The starting design is a nanobody with no reliably predicted position on its target, a bacterial response regulator.

Target sequence: MDSPIALIVEDERDLADIFAMALRSAGFEVETVQSGNAALARLDEIAPDLVVLDLHLPGVGGATILRHIREDARLAATRVIVATADDRTAELLQDQADLVLIKPVSLNQLRDLSTRLGSTTSPNRDEGAGDNAPRAEA

Starting nanobody: QVQLQESGGGLVQPGGSLRLSCAASGSISDIKRMGWYRQPPGKQREWVATISKTGYTTYADSVKGRFAISRDNAKNTVYLQMNDLKPEDTAVYYCNAITLFGQSWGQGTQVTVSS

This is the structural model for those sequences.
Amino acid sequence: MDSPIALIVEDERDLADIFAMALRSAGFEVETVQSGNAALARLDEIAPDLVVLDLHLPGVGGATILRHIREDARLAATRVIVATADDRTAELLQDQADLVLIKPVSLNQLRDLSTRLGSTTSPNRDEGAGDNAPRAEA
Amino acid sequence: QVQLQESGGGLVQPGGSLRLSCAASGSISDIKRMGWYRQPPGKQREWVATISKTGYTTYADSVKGRFAISRDNAKNTVYLQMNDLKPEDTAVYYCNAITLFGQSWGQGTQVTVSS
Repeated sequence: MDSPIALIVEDERDLADIFAMALRSAGFEVETVQSGNAALARLDEIAPDLVVLDLHLPGVGGATILRHIREDARLAATRVIVATADDRTAELLQDQADLVLIKPVSLNQLRDLSTRLGSTTSPNRDEGAGDNAPRAEA
Repeated sequence: QVQLQESGGGLVQPGGSLRLSCAASGSISDIKRMGWYRQPPGKQREWVATISKTGYTTYADSVKGRFAISRDNAKNTVYLQMNDLKPEDTAVYYCNAITLFGQSWGQGTQVTVSS
């Protein structure tokens, strides 16, 4: 099946599990990484449709990961939701993130957003062969 | 819903220049970023350039230094200035707008680089 893919970047295991549950219930196939270095490595291997990104990560910080995504041709359509407790960092990143959520994040809010994102997002993994130019629309 | 209308394609000799335009209408306040993709003959569609709401730009390696994306917020229009055009730049160019919950595409405009 071509379910949309979500990558969760969050070093707190319990929170990552909560995010994964919400995204799976919204129809995503979900992967979780717990460090910035692991996130960069995985992003070189897959093109997720959605990244849920905590800014406070061991190693490579969340801002660096967001910049990496925005500079990578394979990831140009990837949606990024930043989850953070830090209002000031959130304001600085608002131009590059698709949405910034201030912690604590409601499970229902994340599930509802993810359902809408899953229903309107094309899988990035098939970006060329199966993605037609706009049709001659009547 | 966001509607996109491209213009500016055409036939140009190698080394020449073209400027593509993409006018956005509809729910334009929902747009997070706009960009250009292209589909060369017989090949898969590929990303070319992206510009954010505040003007931050990124480019595919194959066009860096030759192409420049820009925007005119008053006209809700994004431009792609294409300089030093090469035969491999021949493609249908598509404008794209990404919102949080979706994306929109233009109809495409043909660029042909040929002597």

All structures, and all verdicts on whether binding strengthens, weakens or holds, are computed rather than measured. Numbering is sequential along each chain, not by an antibody scheme, and substitutions are always in the binder.

## Positions 54 and 101

What happens with asparagine in place of Thr54 in CDR2 and valine in place of Phe101 in CDR3? Neither original residue has dependable contacts.

Result: Predicted affinity falls. The nanobody's position remains uncertain, so contacts cannot explain why.

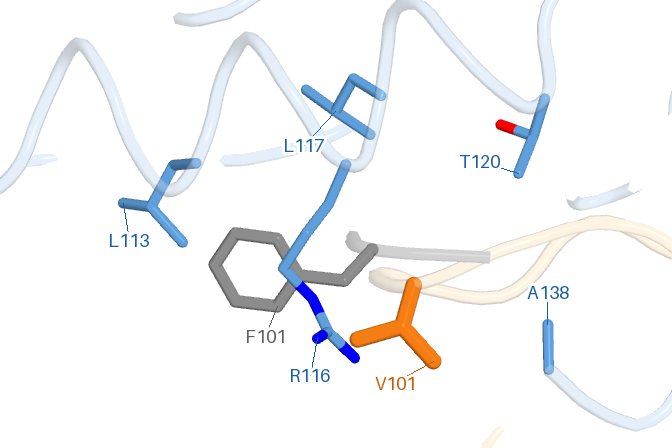
Valine in place of Phe101, with the old side chain gray, the new one orange, and target residues including Arg116 and Leu117 blue. Each close-up shows one of several predicted models, with close polar atoms joined by dashes; the description keeps to bonds found in a majority of the models.

## Leucine at 101

Does asparagine in place of Thr54 fare differently alongside leucine in place of Phe101?

Result: This pair also comes out behind the start in the prediction, again with no trustworthy interface to interpret.

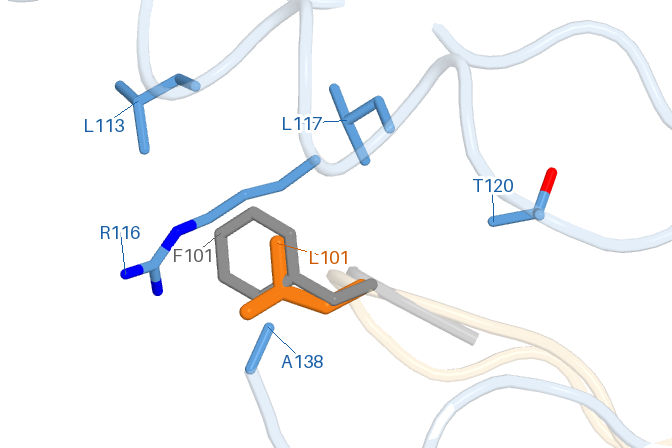
Leucine in place of Phe101, with target Leu113, Arg116 and Leu117.

## Position 54 alone

What about lysine in place of Thr54, exchanging a short polar side chain for a long, positive one?

Result: Predicted affinity rises, and this variant becomes the current lead. The nanobody now has a credible placement, with Lys54 resting against target Asp95 and hydrogen-bonding to it through the binder's backbone. Opposite charges may help, although no salt bridge appears.

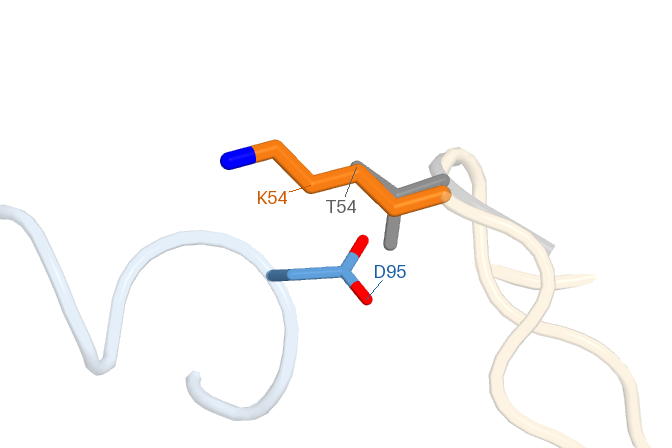
Lysine in place of Thr54, with target Asp95.

## Positions 32 and 56

In CDR1, Lys32 lies against target Asp98 and bonds to its backbone; in CDR2, Tyr56 grazes target Asp95 and Gln96. What follows from threonine in place of Lys32 and phenylalanine in place of Tyr56?

Result: The pair is predicted to be beneficial, and both are kept. The nanobody shifts: Thr32 meets and hydrogen-bonds to Asp98, Phe56 settles against Gln96, and binder Leu100 leaves target Leu117. A short hydroxyl-bearing side chain plausibly suits the aspartate, but neither substitution can be credited alone.

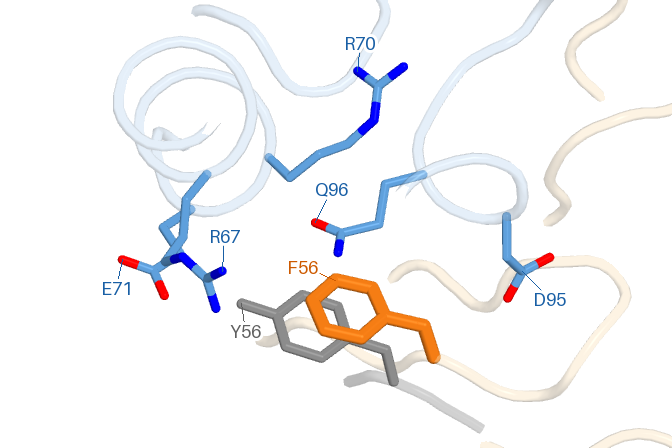
Phenylalanine in place of Tyr56, with target Arg70, Asp95 and Gln96.

## Positions 32, 33 and 100

Thr32 hydrogen-bonds to target Asp98. Its neighbour Arg33 forms a salt bridge with that aspartate and bonds to the backbone of target Ala76 and Thr78. In CDR3, Leu100 contacts target Ile81 and Leu99 while its backbone bonds to target Arg79. How do valine in place of Thr32, glutamine in place of Arg33 and methionine in place of Leu100 fare?

Result: They are predicted to be severely damaging, and no reliable placement remains. Removing both a hydroxyl and a positive charge beside Asp98 is a likely cause, though methionine may contribute.

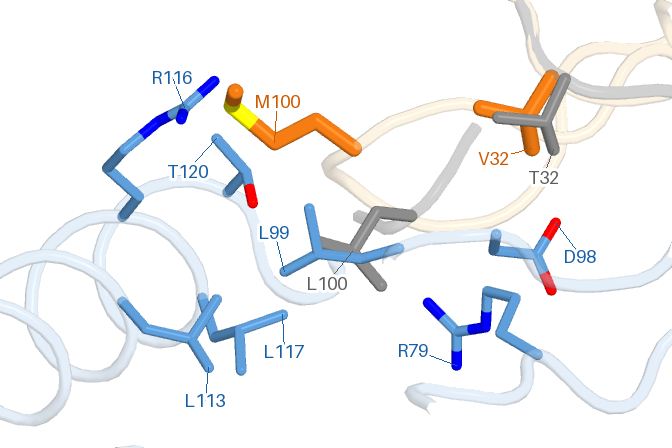
Methionine in place of Leu100 and valine in place of Thr32, overlaid on the earlier design's pose, with target Arg79, Asp98 and Leu99.

## Positions 100 and 102

Leu100 sits against target Ile81 and Leu99, and Gly102 just brushes target Arg79. What would you expect from tyrosine in place of Leu100 and proline in place of Gly102?

Result: Predicted affinity falls steeply, and the docking becomes uncertain. Tyrosine may be too bulky, or proline may distort the loop.

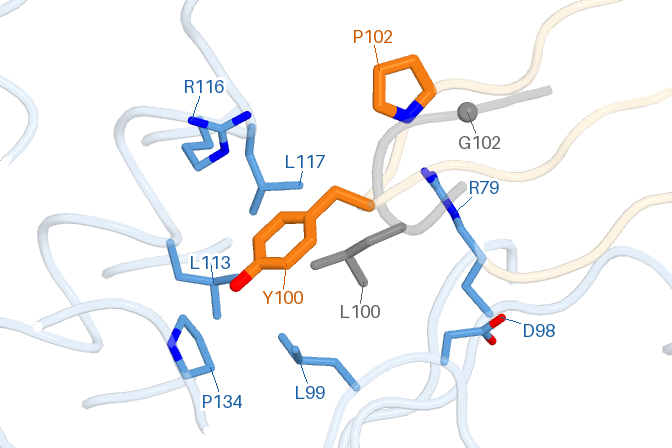
Tyrosine in place of Leu100 and proline in place of Gly102, with target Arg79, Leu99 and Leu117.

## Positions 101 to 103

Phe101 leans on target Arg116 and Leu117, while Gly102 and Gln103 scarcely reach target Arg79 and Ala77, respectively. What comes of valine in place of Phe101, aspartate in place of Gly102 and threonine in place of Gln103?

Result: The variant comes out ahead in the prediction, and all three substitutions join the current lead. In a shifted arrangement, Val101 touches target Arg116, Leu117 and Thr120. Thr103 and the backbones of Asp102 and Thr99 hydrogen-bond to Arg79, binder Ser52 gains packing against target Asp95, and Leu100 again reaches Leu117. The added bonds around Arg79 probably help, though individual contributions cannot be separated.

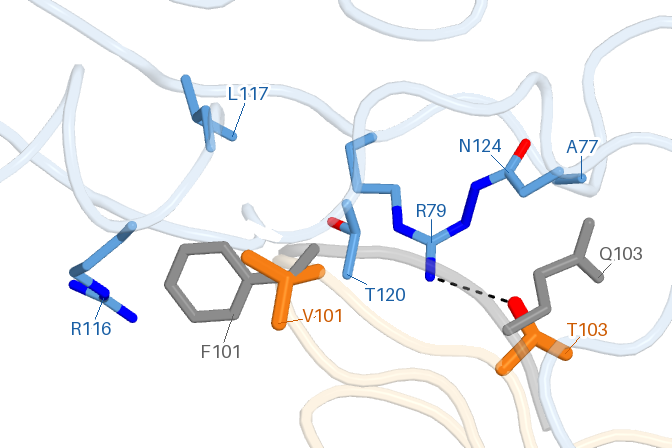
Valine in place of Phe101 and threonine in place of Gln103, with target Arg79, Arg116, Leu117 and Thr120.

## Positions 54 and 100

Lys54 holds target Asp95, and Leu100 nestles against target Ile81, Leu99 and Leu117. Which way do glutamine in place of Lys54 and isoleucine in place of Leu100 move the prediction?

Result: The pair is predicted to be harmful. Gln54 still touches Asp95, but the backbone bonds from binder positions 53 and 54 disappear. Ser52 switches its bond to that aspartate's backbone, and Phe56 gains contact with the same residue. Ile100 trades Leu99 and Leu117 for packing against target Arg79. Either rearrangement could be costly.

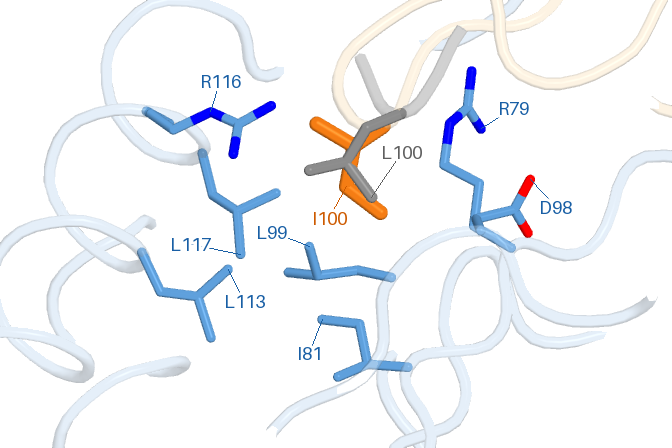
Isoleucine in place of Leu100, with target Arg79, Ile81, Leu99 and Leu117.

## Positions 54, 99 and 103

The backbone of Lys54 bonds to target Asp95, while Thr103 and the backbone of Thr99 bond to target Arg79. What happens with tyrosine in place of Lys54, alanine in place of Thr99 and valine in place of Thr103?

Result: Predicted affinity falls sharply. Tyr54 lies against target Gln94 and Asp95, but binder positions 52 to 54 lose their bonds to Asp95, and Ala99 and Val103 only skim Arg79. Weakening both polar networks probably outweighs a new contact between binder Ile98 and target Ala77.

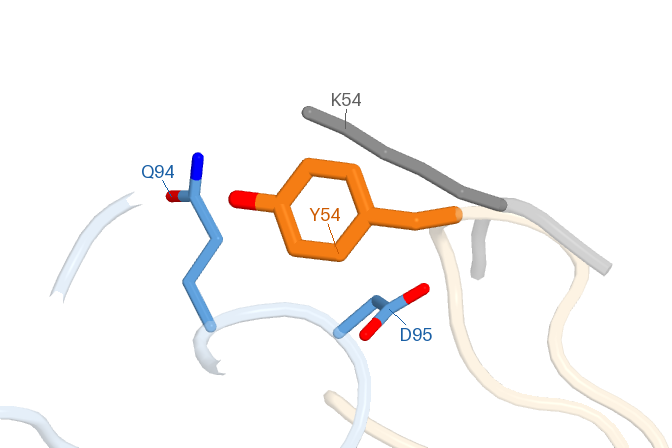
Tyrosine in place of Lys54, with target Gln94 and Asp95.

## Positions 32 and 33

Thr32 and Arg33 both engage target Asp98. What if the charge moves over by one, with arginine in place of Thr32 and serine in place of Arg33?

Result: The variant comes out far behind in the prediction, without a convincing binding position. This suggests that the charge's exact location matters, although the loss of threonine may also count.

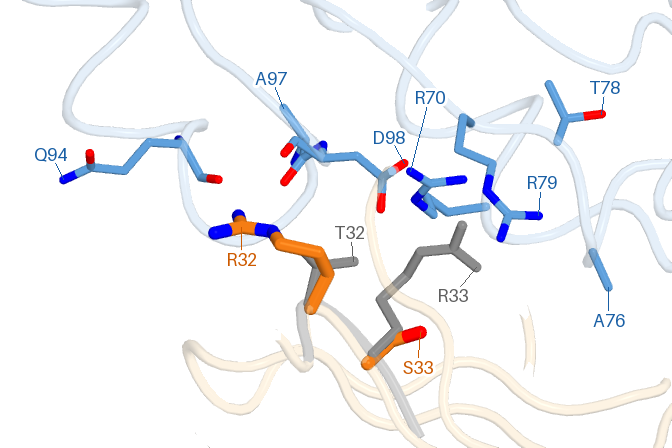
Arginine in place of Thr32 and serine in place of Arg33, overlaid on the earlier design's pose, with target Arg70, Ala76, Thr78 and Asp98.

## Positions 33 and 100

Arg33 links target Asp98 with the backbone of target Ala76 and Thr78, and Leu100 covers the target's aliphatic patch. How does the current lead respond to lysine in place of Arg33 and glutamine in place of Leu100?

Result: The pair is predicted to be strongly deleterious, leaving the interface undefined. Lysine keeps the charge but may not reproduce arginine's spread of hydrogen bonds; the polar glutamine could equally be responsible.

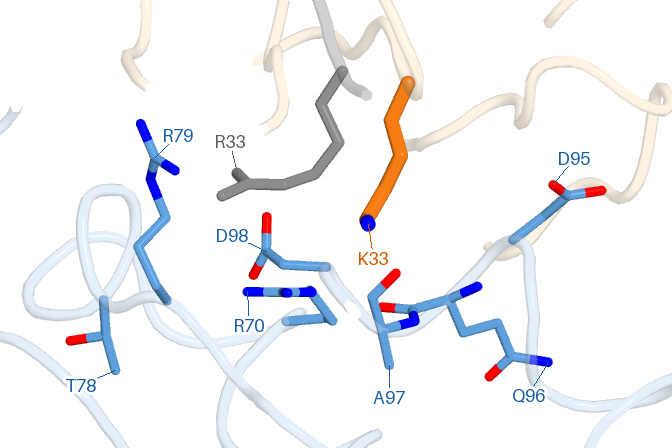
Lysine in place of Arg33, with target Arg70, Thr78 and Asp98.

## Positions 33, 55 and 98

Besides making its polar bonds, Arg33 lies against the like-charged target Arg70. Gly55 in CDR2 lightly touches target Asp95, and Ile98 in CDR3 grazes target Ala76, Arg79 and Asp98. What do tyrosine in place of Arg33, isoleucine in place of Gly55 and threonine in place of Ile98 do?

Result: There is a large fall in predicted affinity, and the nanobody cannot be placed with confidence. Losing the salt bridge may outweigh any relief from charge repulsion, but the other substitutions cloud that reading.

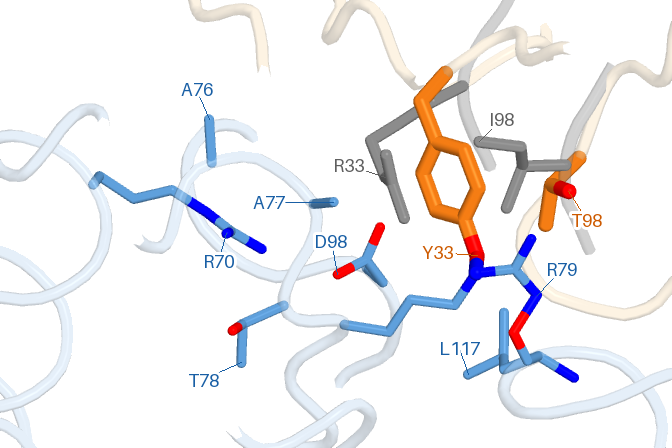
Tyrosine in place of Arg33 and threonine in place of Ile98, with target Arg70, Ala76, Arg79 and Asp98.

## Glutamine at 100

Leu100 touches target Ile81, Leu99 and Leu117. What does glutamine in place of Leu100 do by itself?

Result: It is predicted to be highly damaging, enough alone to erase any dependable placement. A polar amide probably gives up water without finding partners among these nonpolar side chains. The effect of the earlier lysine at 33 therefore remains unknown.

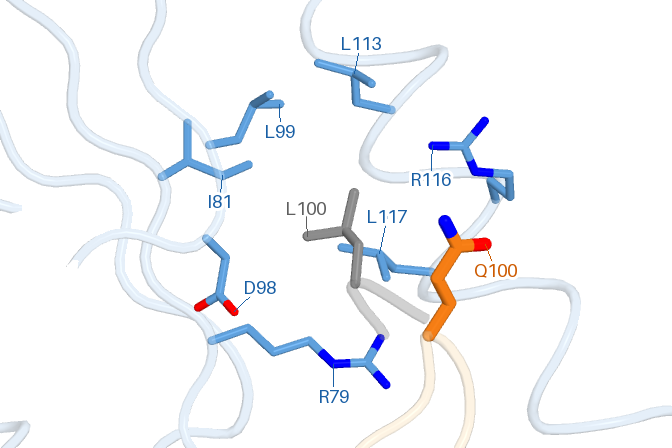
Glutamine in place of Leu100, with target Ile81, Leu99 and Leu117.

## Isoleucine at 100

Against that same patch, what about isoleucine in place of Leu100, with nothing else changed?

Result: It comes out behind in the prediction, though by less than glutamine. Ile100 keeps its backbone bond to target Arg79 and rests against target Arg79, Ile81 and Asp98, losing Leu99 and Leu117. Branching nearer the backbone seems to fit less well, so shape appears to matter along with hydrophobicity.

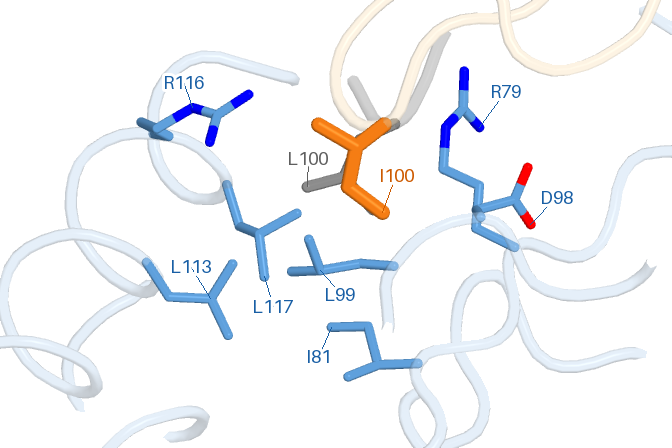
Isoleucine in place of Leu100, with target Arg79, Ile81, Asp98, Leu99 and Leu117.

## Positions 52 and 54

In CDR2, Ser52 and Lys54 both touch and hydrogen-bond to target Asp95, the latter through its backbone. What follows from valine in place of Ser52 and arginine in place of Lys54?

Result: The pair is predicted to be very harmful. Both new residues touch Asp95, but their hydrogen bonds are gone, as is that from binder Lys53. Valine's lack of a hydroxyl is a plausible cause, though arginine's share is unresolved.

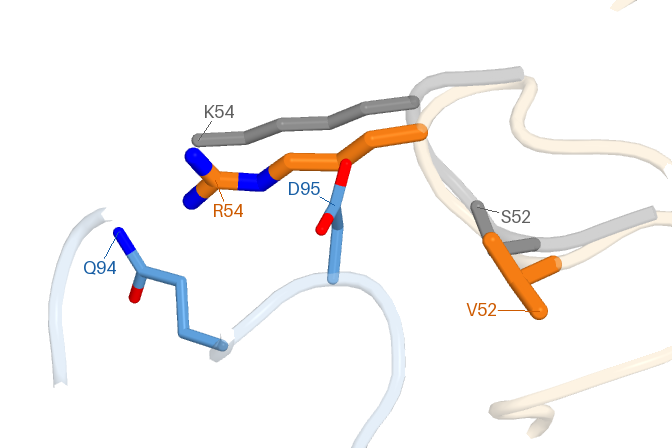
Valine in place of Ser52 and arginine in place of Lys54, with target Gln94 and Asp95.

## What the target wants

The best design comes out far ahead of the start in the prediction, with an interface modelled at moderate confidence. It carries Thr32, Lys54, Phe56, Val101, Asp102 and Thr103.

Final sequence: QVQLQESGGGLVQPGGSLRLSCAASGSISDITRMGWYRQPPGKQREWVATISKKGFTTYADSVKGRFAISRDNAKNTVYLQMNDLKPEDTAVYYCNAITLVDTSWGQGTQVTVSS

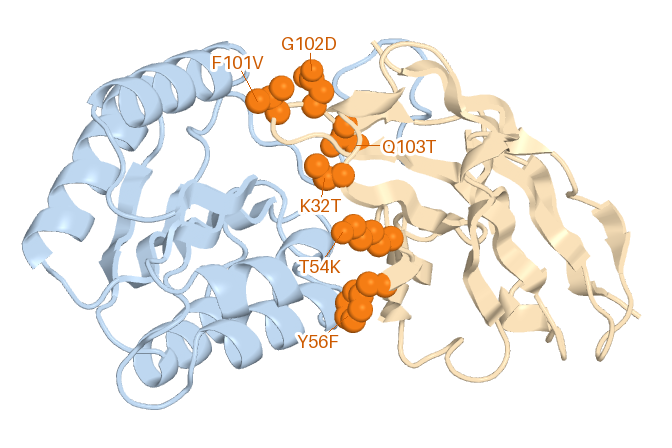
The final complex, with the target pale blue, the binder pale orange, and side chains that differ from the start as orange spheres.

The predictions favor polar partners for three target residues. For Asp98, they favor hydroxyl-bearing Thr32 and positive Arg33. For Asp95, they favor small, polar Ser52 and backbone bonds from positions 53 and 54, where Lys54 is the only substitution predicted to help in isolation. For Arg79, they favor Thr103 and backbone bonds from positions 99, 100 and 102.

On the target's nonpolar patch of Ile81, Leu99 and Leu117, they favor leucine at binder position 100, with compact Val101 against the adjacent helix. They disfavor polar glutamine or beta-branched isoleucine at 100 and, judging from combined substitutions only, replacing Arg33 or removing the hydroxyls at 32, 52 and 103.